# Nanobody variants against a DUF1840 domain-containing protein

The target is a DUF1840 domain-containing protein from Alcaligenaceae: MIVTFRSKAAGAVIMLGEHAKPLLELAGKPSDIAGGTRGVFTPEQLGEAIRRIEAALGNERDPQFDETDPVEKEKAARYVGLKQRAFPLLDMLRKAHEQQVNVTWES

The starting nanobody, numbered sequentially along its chain, is: EVQLVESGGGLVQPGRSLTLSCAASGFSISNYVVGWYRQAPGKQRELVAAILGGSLTYADSVKGRFTISRDNAKNSIYLQMNSLRPEDTALYYCAIYEVEPGPSGYKILEEYWGQGTQVTVSS

Predicted complex (target, then binder):
């Protein structure tokens, strides 16, 4: 699935649904909403969503990979940290919060 | 200017096949996100299939029956629809997103939509 995020405060972002769902859950959406076809963060919800994601970034620890194991070496090469995975959505949420507008998504 | 023209829709019986085409003009689609969407009367538009960063993705309801493809030389995208069912009846749109790649997502610079081609599956 593809998920498109939109806000008047920022340019739209498109990502794979497998990347979007965990971020939406982290931001406070229930799993059925985060995996659904459409949703919204209203201006009243943006502050909490941002706080949840930022808290998770502060608690993240980099995974350890055994570079002598070929499977683990491949995992290490493909790893993208939570900060990088969250940034496009977090940036949009911050801009939308500043301007007090919605952030929406659809698939 | 940029134009997307869908074709290939029509009335077909259940179990038959159709191929939808979307011809793009005014730009090259070779490095874009491309997709097919559909909207049945009274329902919200839904994604059917897309190509993003070399990955093909499909709605669960069409997996195994529909195939999306892109022909960069003809600047066109296609949707092969096999084993059609009455619930596939909808107006089908192609969408093309000009994007800036990022580490975990693509910023949309422009999006383009066709006017749609009707597919009706009925006995």
């Amino acid at each position: 699935m593809i998920v498109t995020f939109r806000s008047k405060a920022a340019g739209a972002v498109i990502m794979l649904g497998e990347h979007a769902k965990p971020l939406l859950e982290l931001a406070g959406k229930p799993s059925d909403i985060a995996g659904g076809t459409r949703g919204v963060f209203t201006p009243e919800q943006l502050g909490e969503a941002i706080r949840r994601i930022e808290a998770a970034l502060g608690n993240e620890r980099d995974p350890q990979f055994d570079e002598t194991d070929p499977v683990e070496k491949e995992k290490a090469a493909r790893y993208v940290g939570l900060k990088q995975r969250a940034f496009p959505l977090l940036d949009m949420l911050r801009k939308a919060h500043e301007q007090q507008v919605n952030v929406t998504w659809e698939s | 200017e940029v134009q997307l023209v869908e074709s290939g829709g029509g009335l077909v019986q259940p179990g038959r096949s159709l191929t939808l085409s979307c011809a793009a003009s005014g730009f090259s689609i070779s490095n874009y996100v491309v997709g097919w969407y559909r909207q049945a009367p009274g329902k919200q538009r839904e994604l059917v299939a897309a190509i993003l960063g070399g990955s093909l993705t499909y709605a669960d309801s069409v997996k195994g029956r529909f195939t999306i493809s892109r022909d960069n030389a003809k600047n066109s995208i296609y949707l092969q629809m096999n084993s059609l069912r009455p619930e596939d009846t909808a107006l089908y749109y192609c969408a093309i997103y000009e994007v800036e790649p990022g580490p975990s997502g693509y910023k949309i610079l422009e999006e383009y939509w066709g006017q749609g081609t009707q597919v009706t599956v009925s006995s």

All structures and binding effects described here are computed predictions, and none should be taken as an experimental result.

## Design 1: V33I

Per the model, V33I in the binder's CDR1 probably leaves affinity for the target about where it is. V33 only grazes I14, on a strand of the target, and isoleucine's extra carbon reaches far enough to pack against it. Pairing two aliphatic side chains is reasonable chemistry, but the closer contact brings no clear benefit here. The starting nanobody remains the current lead.

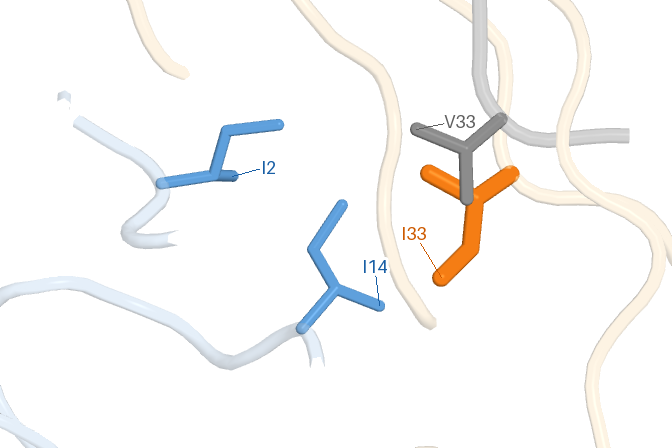
V33I beside target I2 and I14, with the old side chain in gray, the new one in orange and the target's residues in blue. Here and below, any dashes link polar atoms that lie close in one sampled model; the text counts only contacts that most of the models share.

## Design 2: Y97V

With Y97V in CDR3, the binder is predicted to bind the target less readily than the current lead. The tyrosine lies against target I14, and once it becomes valine the model can no longer place the binder with confidence. Valine is hydrophobic but much shorter, so it probably cannot cover the surface that the ring does. Y97 stays.

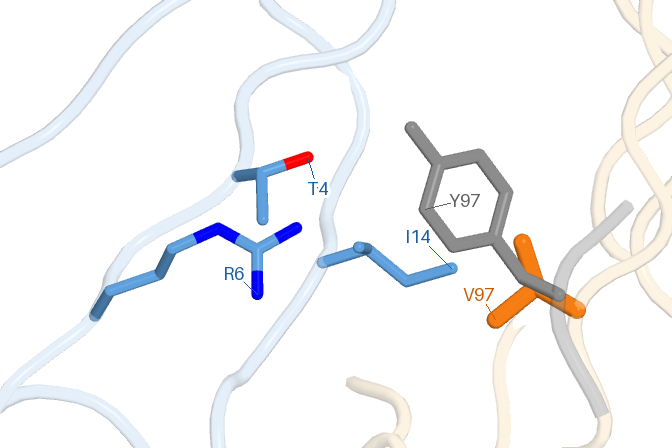
Y97V shown with target T4, R6 and I14.

## Design 3: S104R

Predicted affinity after S104R, also in CDR3, stands below that of the current lead. S104 rests against R85 in a target helix and makes a hydrogen bond to its backbone. The arginine variant has no reliable docked arrangement. A long, positively charged side chain may be hard to fit so close to the helix, especially beside another arginine. The mutation is dropped.

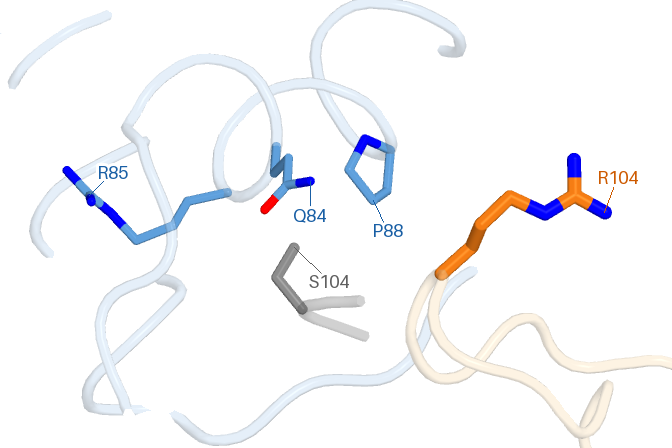
S104R laid onto the earlier design's pose, with target Q84, R85 and P88.

## Design 4: V33M

As for V33M, the binder ends up binding worse in the model. The light contact between this CDR1 valine and target I14 gives way to a complex too uncertain to read. Since isoleucine is tolerated here, the difficulty may be methionine's extra length and flexibility, or its lack of a branch at the beta carbon. The current lead keeps valine.

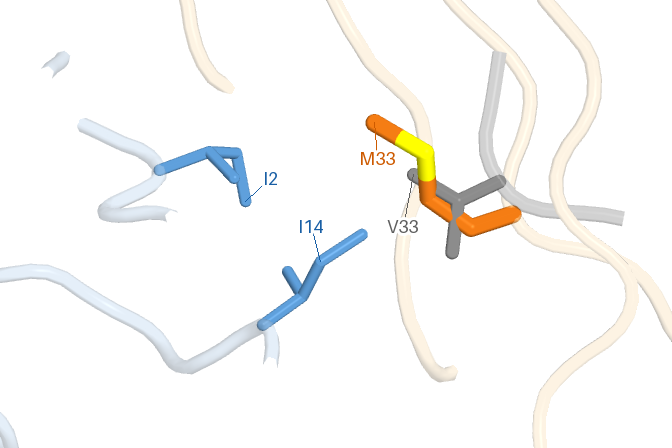
V33M shown with target I2 and I14.

## Design 5: E111L

If the binder takes on E111L, its engagement with the target will likely be impaired. E111, in CDR3, forms a salt bridge with R6 on a target strand. Leucine offers that arginine neither a countercharge nor a side-chain hydrogen bond. The variant does not dock convincingly, so the lost pairing is an inferred cause, though a natural one. E111 is retained.

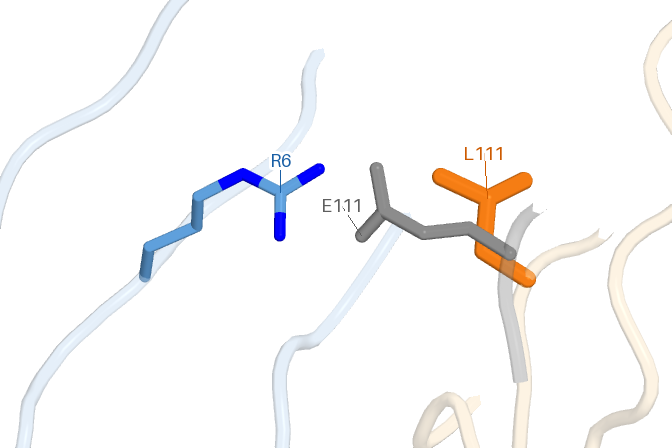
E111L shown with target R6.

## Design 6: Y58L

According to the model, Y58L in CDR2 probably does not alter affinity. Y58 sits at the margin of the interface, just brushing target M1, and leucine does the same. The ring and its hydroxyl therefore seem to contribute little to the contact. With nothing gained, the current lead is unchanged.

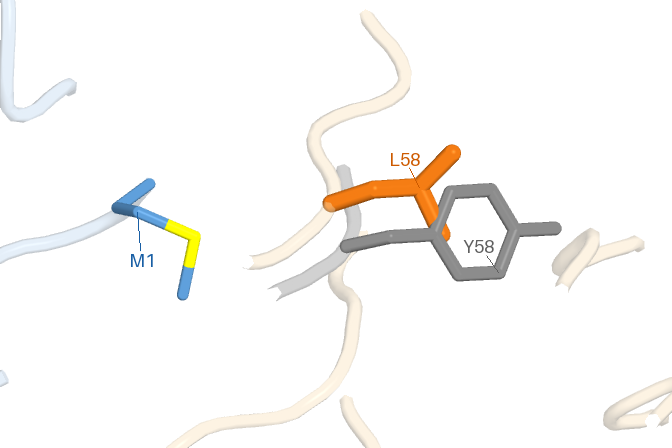
Y58L shown with target M1.

## Design 7: I108L

Carrying I108L, the binder is expected to bind the target less readily. In the current lead this CDR3 residue makes a main-chain hydrogen bond with the backbone of target A12 and nestles against A12 and I14. Leucine has the same atoms with the branch moved outward, yet its complex cannot be modelled with confidence. Beta-branched residues favor an extended backbone, so isoleucine may both fit the surface and hold the loop in shape for pairing. I108 stays.

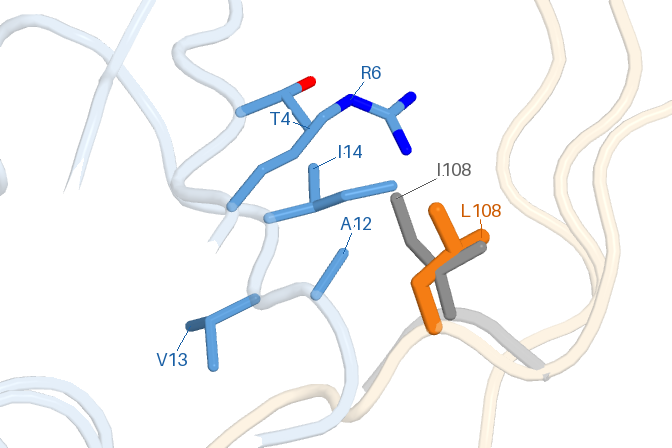
I108L shown with target T4, R6, A12, V13 and I14.

## Design 8: E111Q

Computed affinity after E111Q falls below that of the current lead. Glutamine keeps roughly the shape of glutamate and can still form hydrogen bonds, but it cannot make the salt bridge to target R6, and no trustworthy binding geometry emerges. With both leucine and glutamine scoring against the design, the negative charge itself is probably what matters. The glutamate is kept.

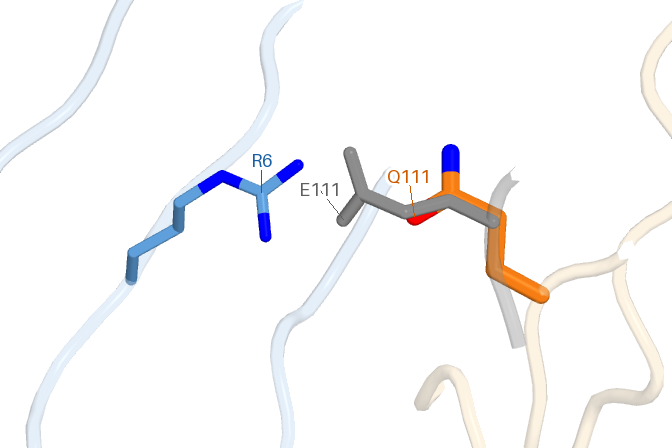
E111Q shown with target R6.

## Design 9: V33W

With V33W, the binder ends up a poorer predicted partner for the target. Valine only just reaches target I14, which might suggest room to spare, but the tryptophan variant has no well-defined position on the target. The indole is plausibly too bulky for the space. Taken with methionine and isoleucine, this points to a preference for compact, beta-branched side chains. The mutation is not carried forward.

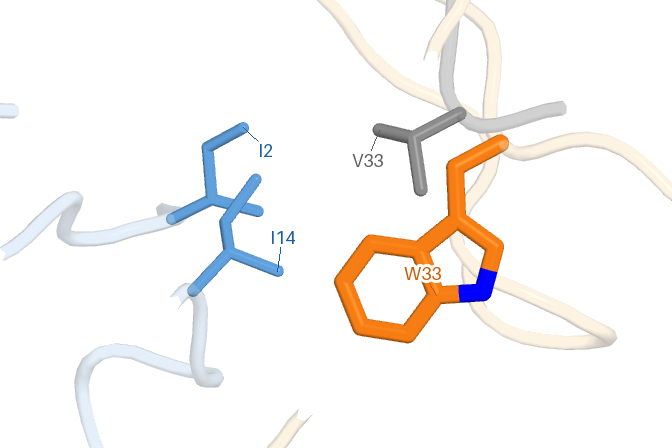
V33W shown with target I2 and I14.

## Design 10: Y58G

If the binder takes on Y58G, its engagement with the target will likely be preserved. Glycine removes the side chain altogether, and the position still makes the same glancing contact with target M1. This is a harsher test than leucine, and it strengthens the inference that the interface draws little from this side chain. The current lead keeps Y58.

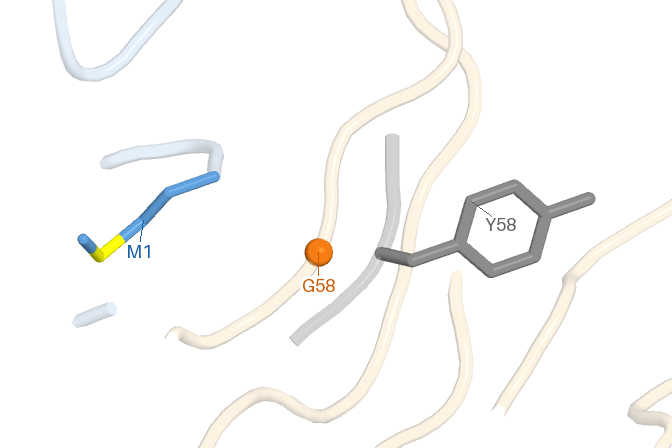
Y58G shown with target M1.

## Design 11: S104G

Per the model, S104G probably boosts affinity for the target by a large margin. The serine's hydrogen bond to the backbone of target R85 goes, as does its packing against that residue, and glycine instead skims target M15, Q84, R85 and P88.

Such light contacts do not by themselves explain the gain. Glycine takes up minimal room and allows backbone angles that other residues disfavor, so it may let CDR3 settle more comfortably against the helix. That reading also fits the poor showing of arginine here. The S104G variant becomes the current lead.

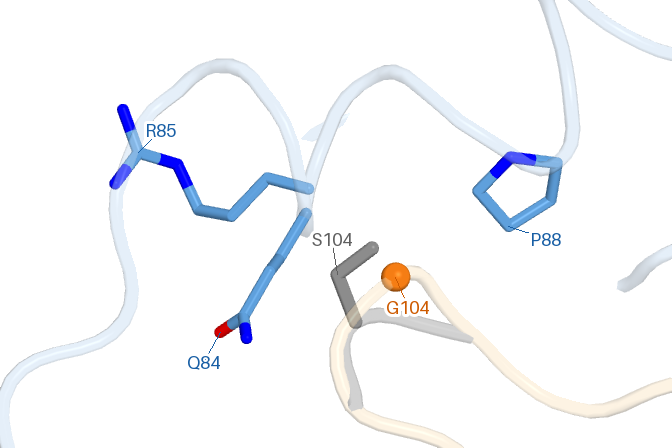
S104G shown with target Q84, R85 and P88.

## Design 12: Y97F

With Y97F added, the binder is now predicted to bind the target more readily than the current lead. Phenylalanine lies against target I14 just as tyrosine does, keeping the ring that valine lacks. Removing the hydroxyl may spare the cost of burying a polar group, although the contacts do not establish this. Elsewhere, the binder's framework R45 comes close to target R6, a meeting of like charges that is unlikely to help. Y97F joins S104G in the current lead.

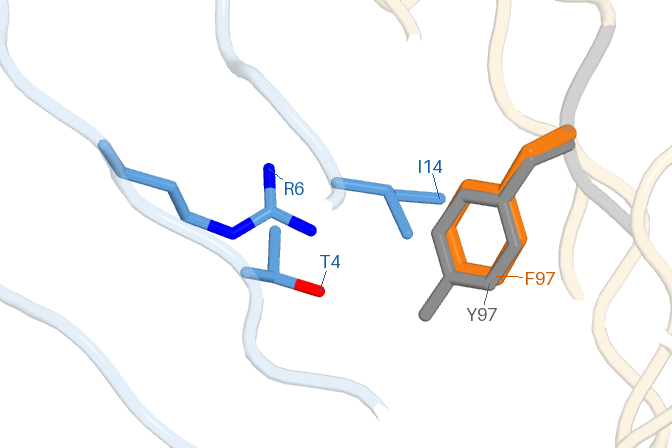
Y97F shown with target T4, R6 and I14.

## Design 13: V33I

Modelled affinity after V33I, this time alongside G104 and F97, stands above that of the current lead. In this background valine already sits against target I14, and isoleucine maintains the contact with a little more hydrophobic surface. Binder Y106 also recovers its packing against I14, present at the start but since lapsed, while binder L52 loses its contact with target I2.

The same mutation is neutral in design 1, so its value depends on the rest of the binder. The two CDR3 changes may have adjusted the fit around I14 enough for the extra carbon to count. V33I is carried forward.

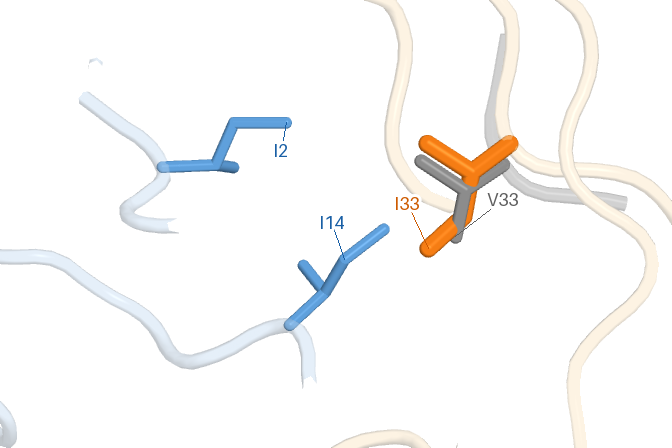
V33I shown with target I2 and I14.

## Design 14: T57W

As for T57W in CDR2, the binder ends up binding far worse in the prediction. T57 rests against target M1 and hydrogen-bonds to its backbone. Tryptophan spreads over target M1, I2 and L16 but gives up that bond, and the binder's framework L47 loses its packing against target M1 and S107. The large ring probably removes a polar anchor and disturbs the neighboring fit, which its own wider contact does not repay. The current lead keeps T57.

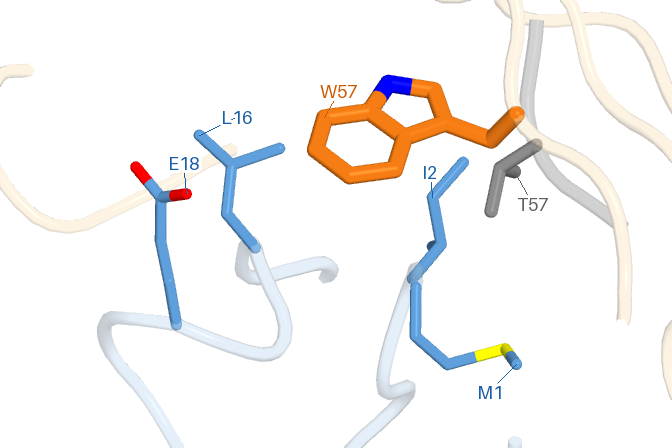
T57W shown with target M1, I2, L16 and E18.

## Design 15: A59V

Should the binder take on A59V, its predicted engagement with the target is about the same. This CDR2 alanine makes only a marginal contact with target M1, and valine's two additional methyl groups do not deepen it. Extra hydrophobic bulk seems to have little to work against at this edge of the site. The mutation is left out.

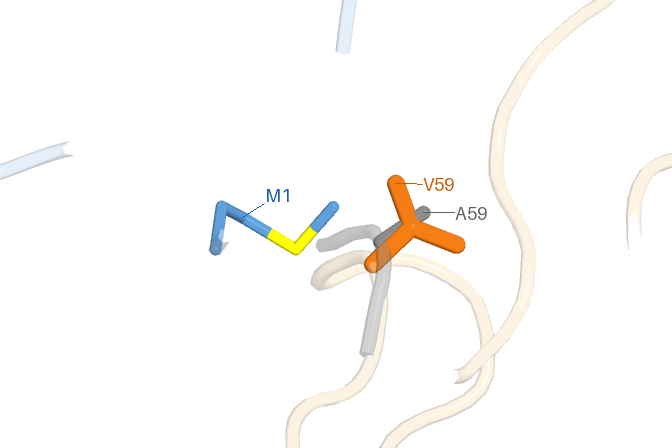
A59V shown with target M1.

## Design 16: Y58F

The model suggests that Y58F makes no real difference to affinity. Either ring lies at the fringe of target M1. The same loss of a hydroxyl is favorable at binder position 97, but there the ring is properly engaged with the target. Leucine, glycine and phenylalanine all behave much like tyrosine at position 58, and the current lead stays as it is.

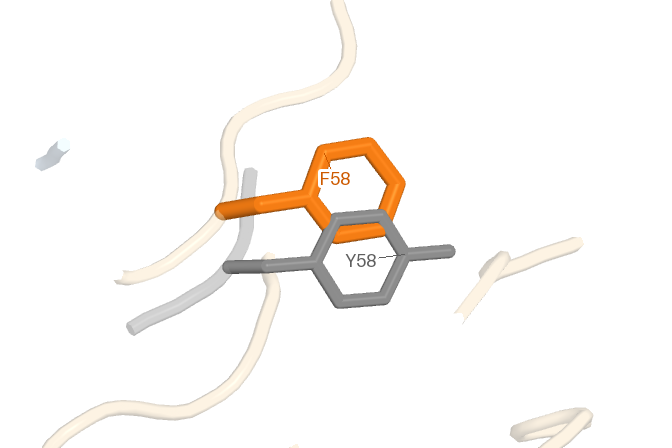
Y58F, with no target residue near enough to be drawn.

## Design 17: K107I

Given K107I in CDR3, the binder is expected to bind the target less readily than the current lead. Lysine and isoleucine both make only slight contact with target A12. The visible change is next door, where binder Y106 no longer lies against target I14. Position 107 sits between Y106 and I108, which both pair with the target's backbone, so a branched side chain here may shift that segment. K107 is retained.

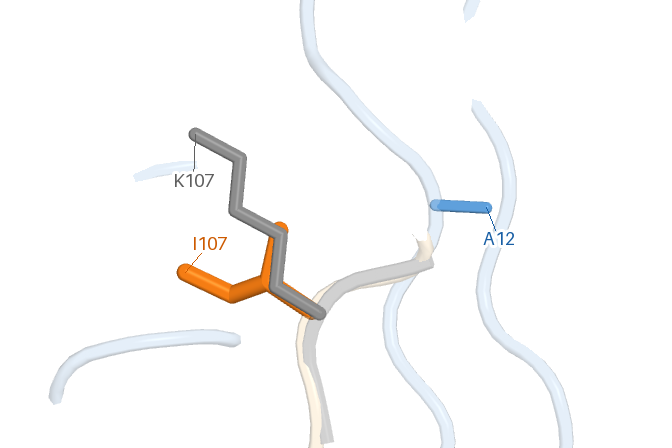
K107I shown with target A12.

## The final design

The best of the series is design 13, which combines V33I, Y97F and S104G. It has a confidently modelled interface and is predicted to bind far better than the starting nanobody.

Its sequence is: EVQLVESGGGLVQPGRSLTLSCAASGFSISNYIVGWYRQAPGKQRELVAAILGGSLTYADSVKGRFTISRDNAKNSIYLQMNSLRPEDTALYYCAIFEVEPGPGGYKILEEYWGQGTQVTVSS

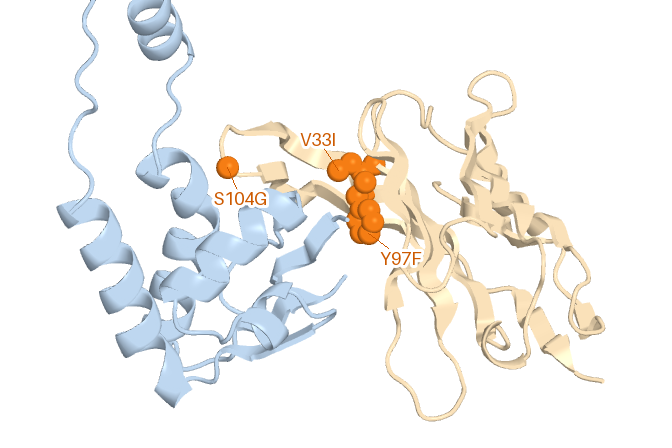
The whole final complex, with the target in pale blue, the binder in pale orange and the side chains that differ from the start as orange spheres.

## What this target wants from a binder

The predictions favor a closely fitted hydrophobic cluster around target I14, supplied by binder I33, F97, Y106 and I108. Position 33 suits a compact, beta-branched residue, with isoleucine ahead once G104 and F97 are present. Position 97 suits an aromatic ring, preferably without the hydroxyl, and 108 prefers isoleucine to leucine. Y106 and I108 also make backbone hydrogen bonds with target I14 and A12, respectively, and the lysine between them fares better than isoleucine. Beside the target helix, glycine is favored at binder position 104, with neighboring P103 resting against target Q84.

Around this cluster, the models favor a negative charge at binder position 111 for target R6, and a small hydrogen-bonding side chain at 57 for the backbone of target M1. Binder L47, A50 and L52 cover target M1, I2 and L16 between them, and L47 also pairs with the backbone of target S107. In the framework, Q44 hydrogen-bonds to target R38 and R45 forms a salt bridge with target E106. These last five binder residues are never varied, so their preferences are untested.

Binder positions 58 and 59 are indifferent to the substitutions tried. On these predictions, the things to avoid are long or bulky side chains at 33, 57 and 104, loss of the ring at 97, changes in branching at 107 and 108, and removal of the charge at 111.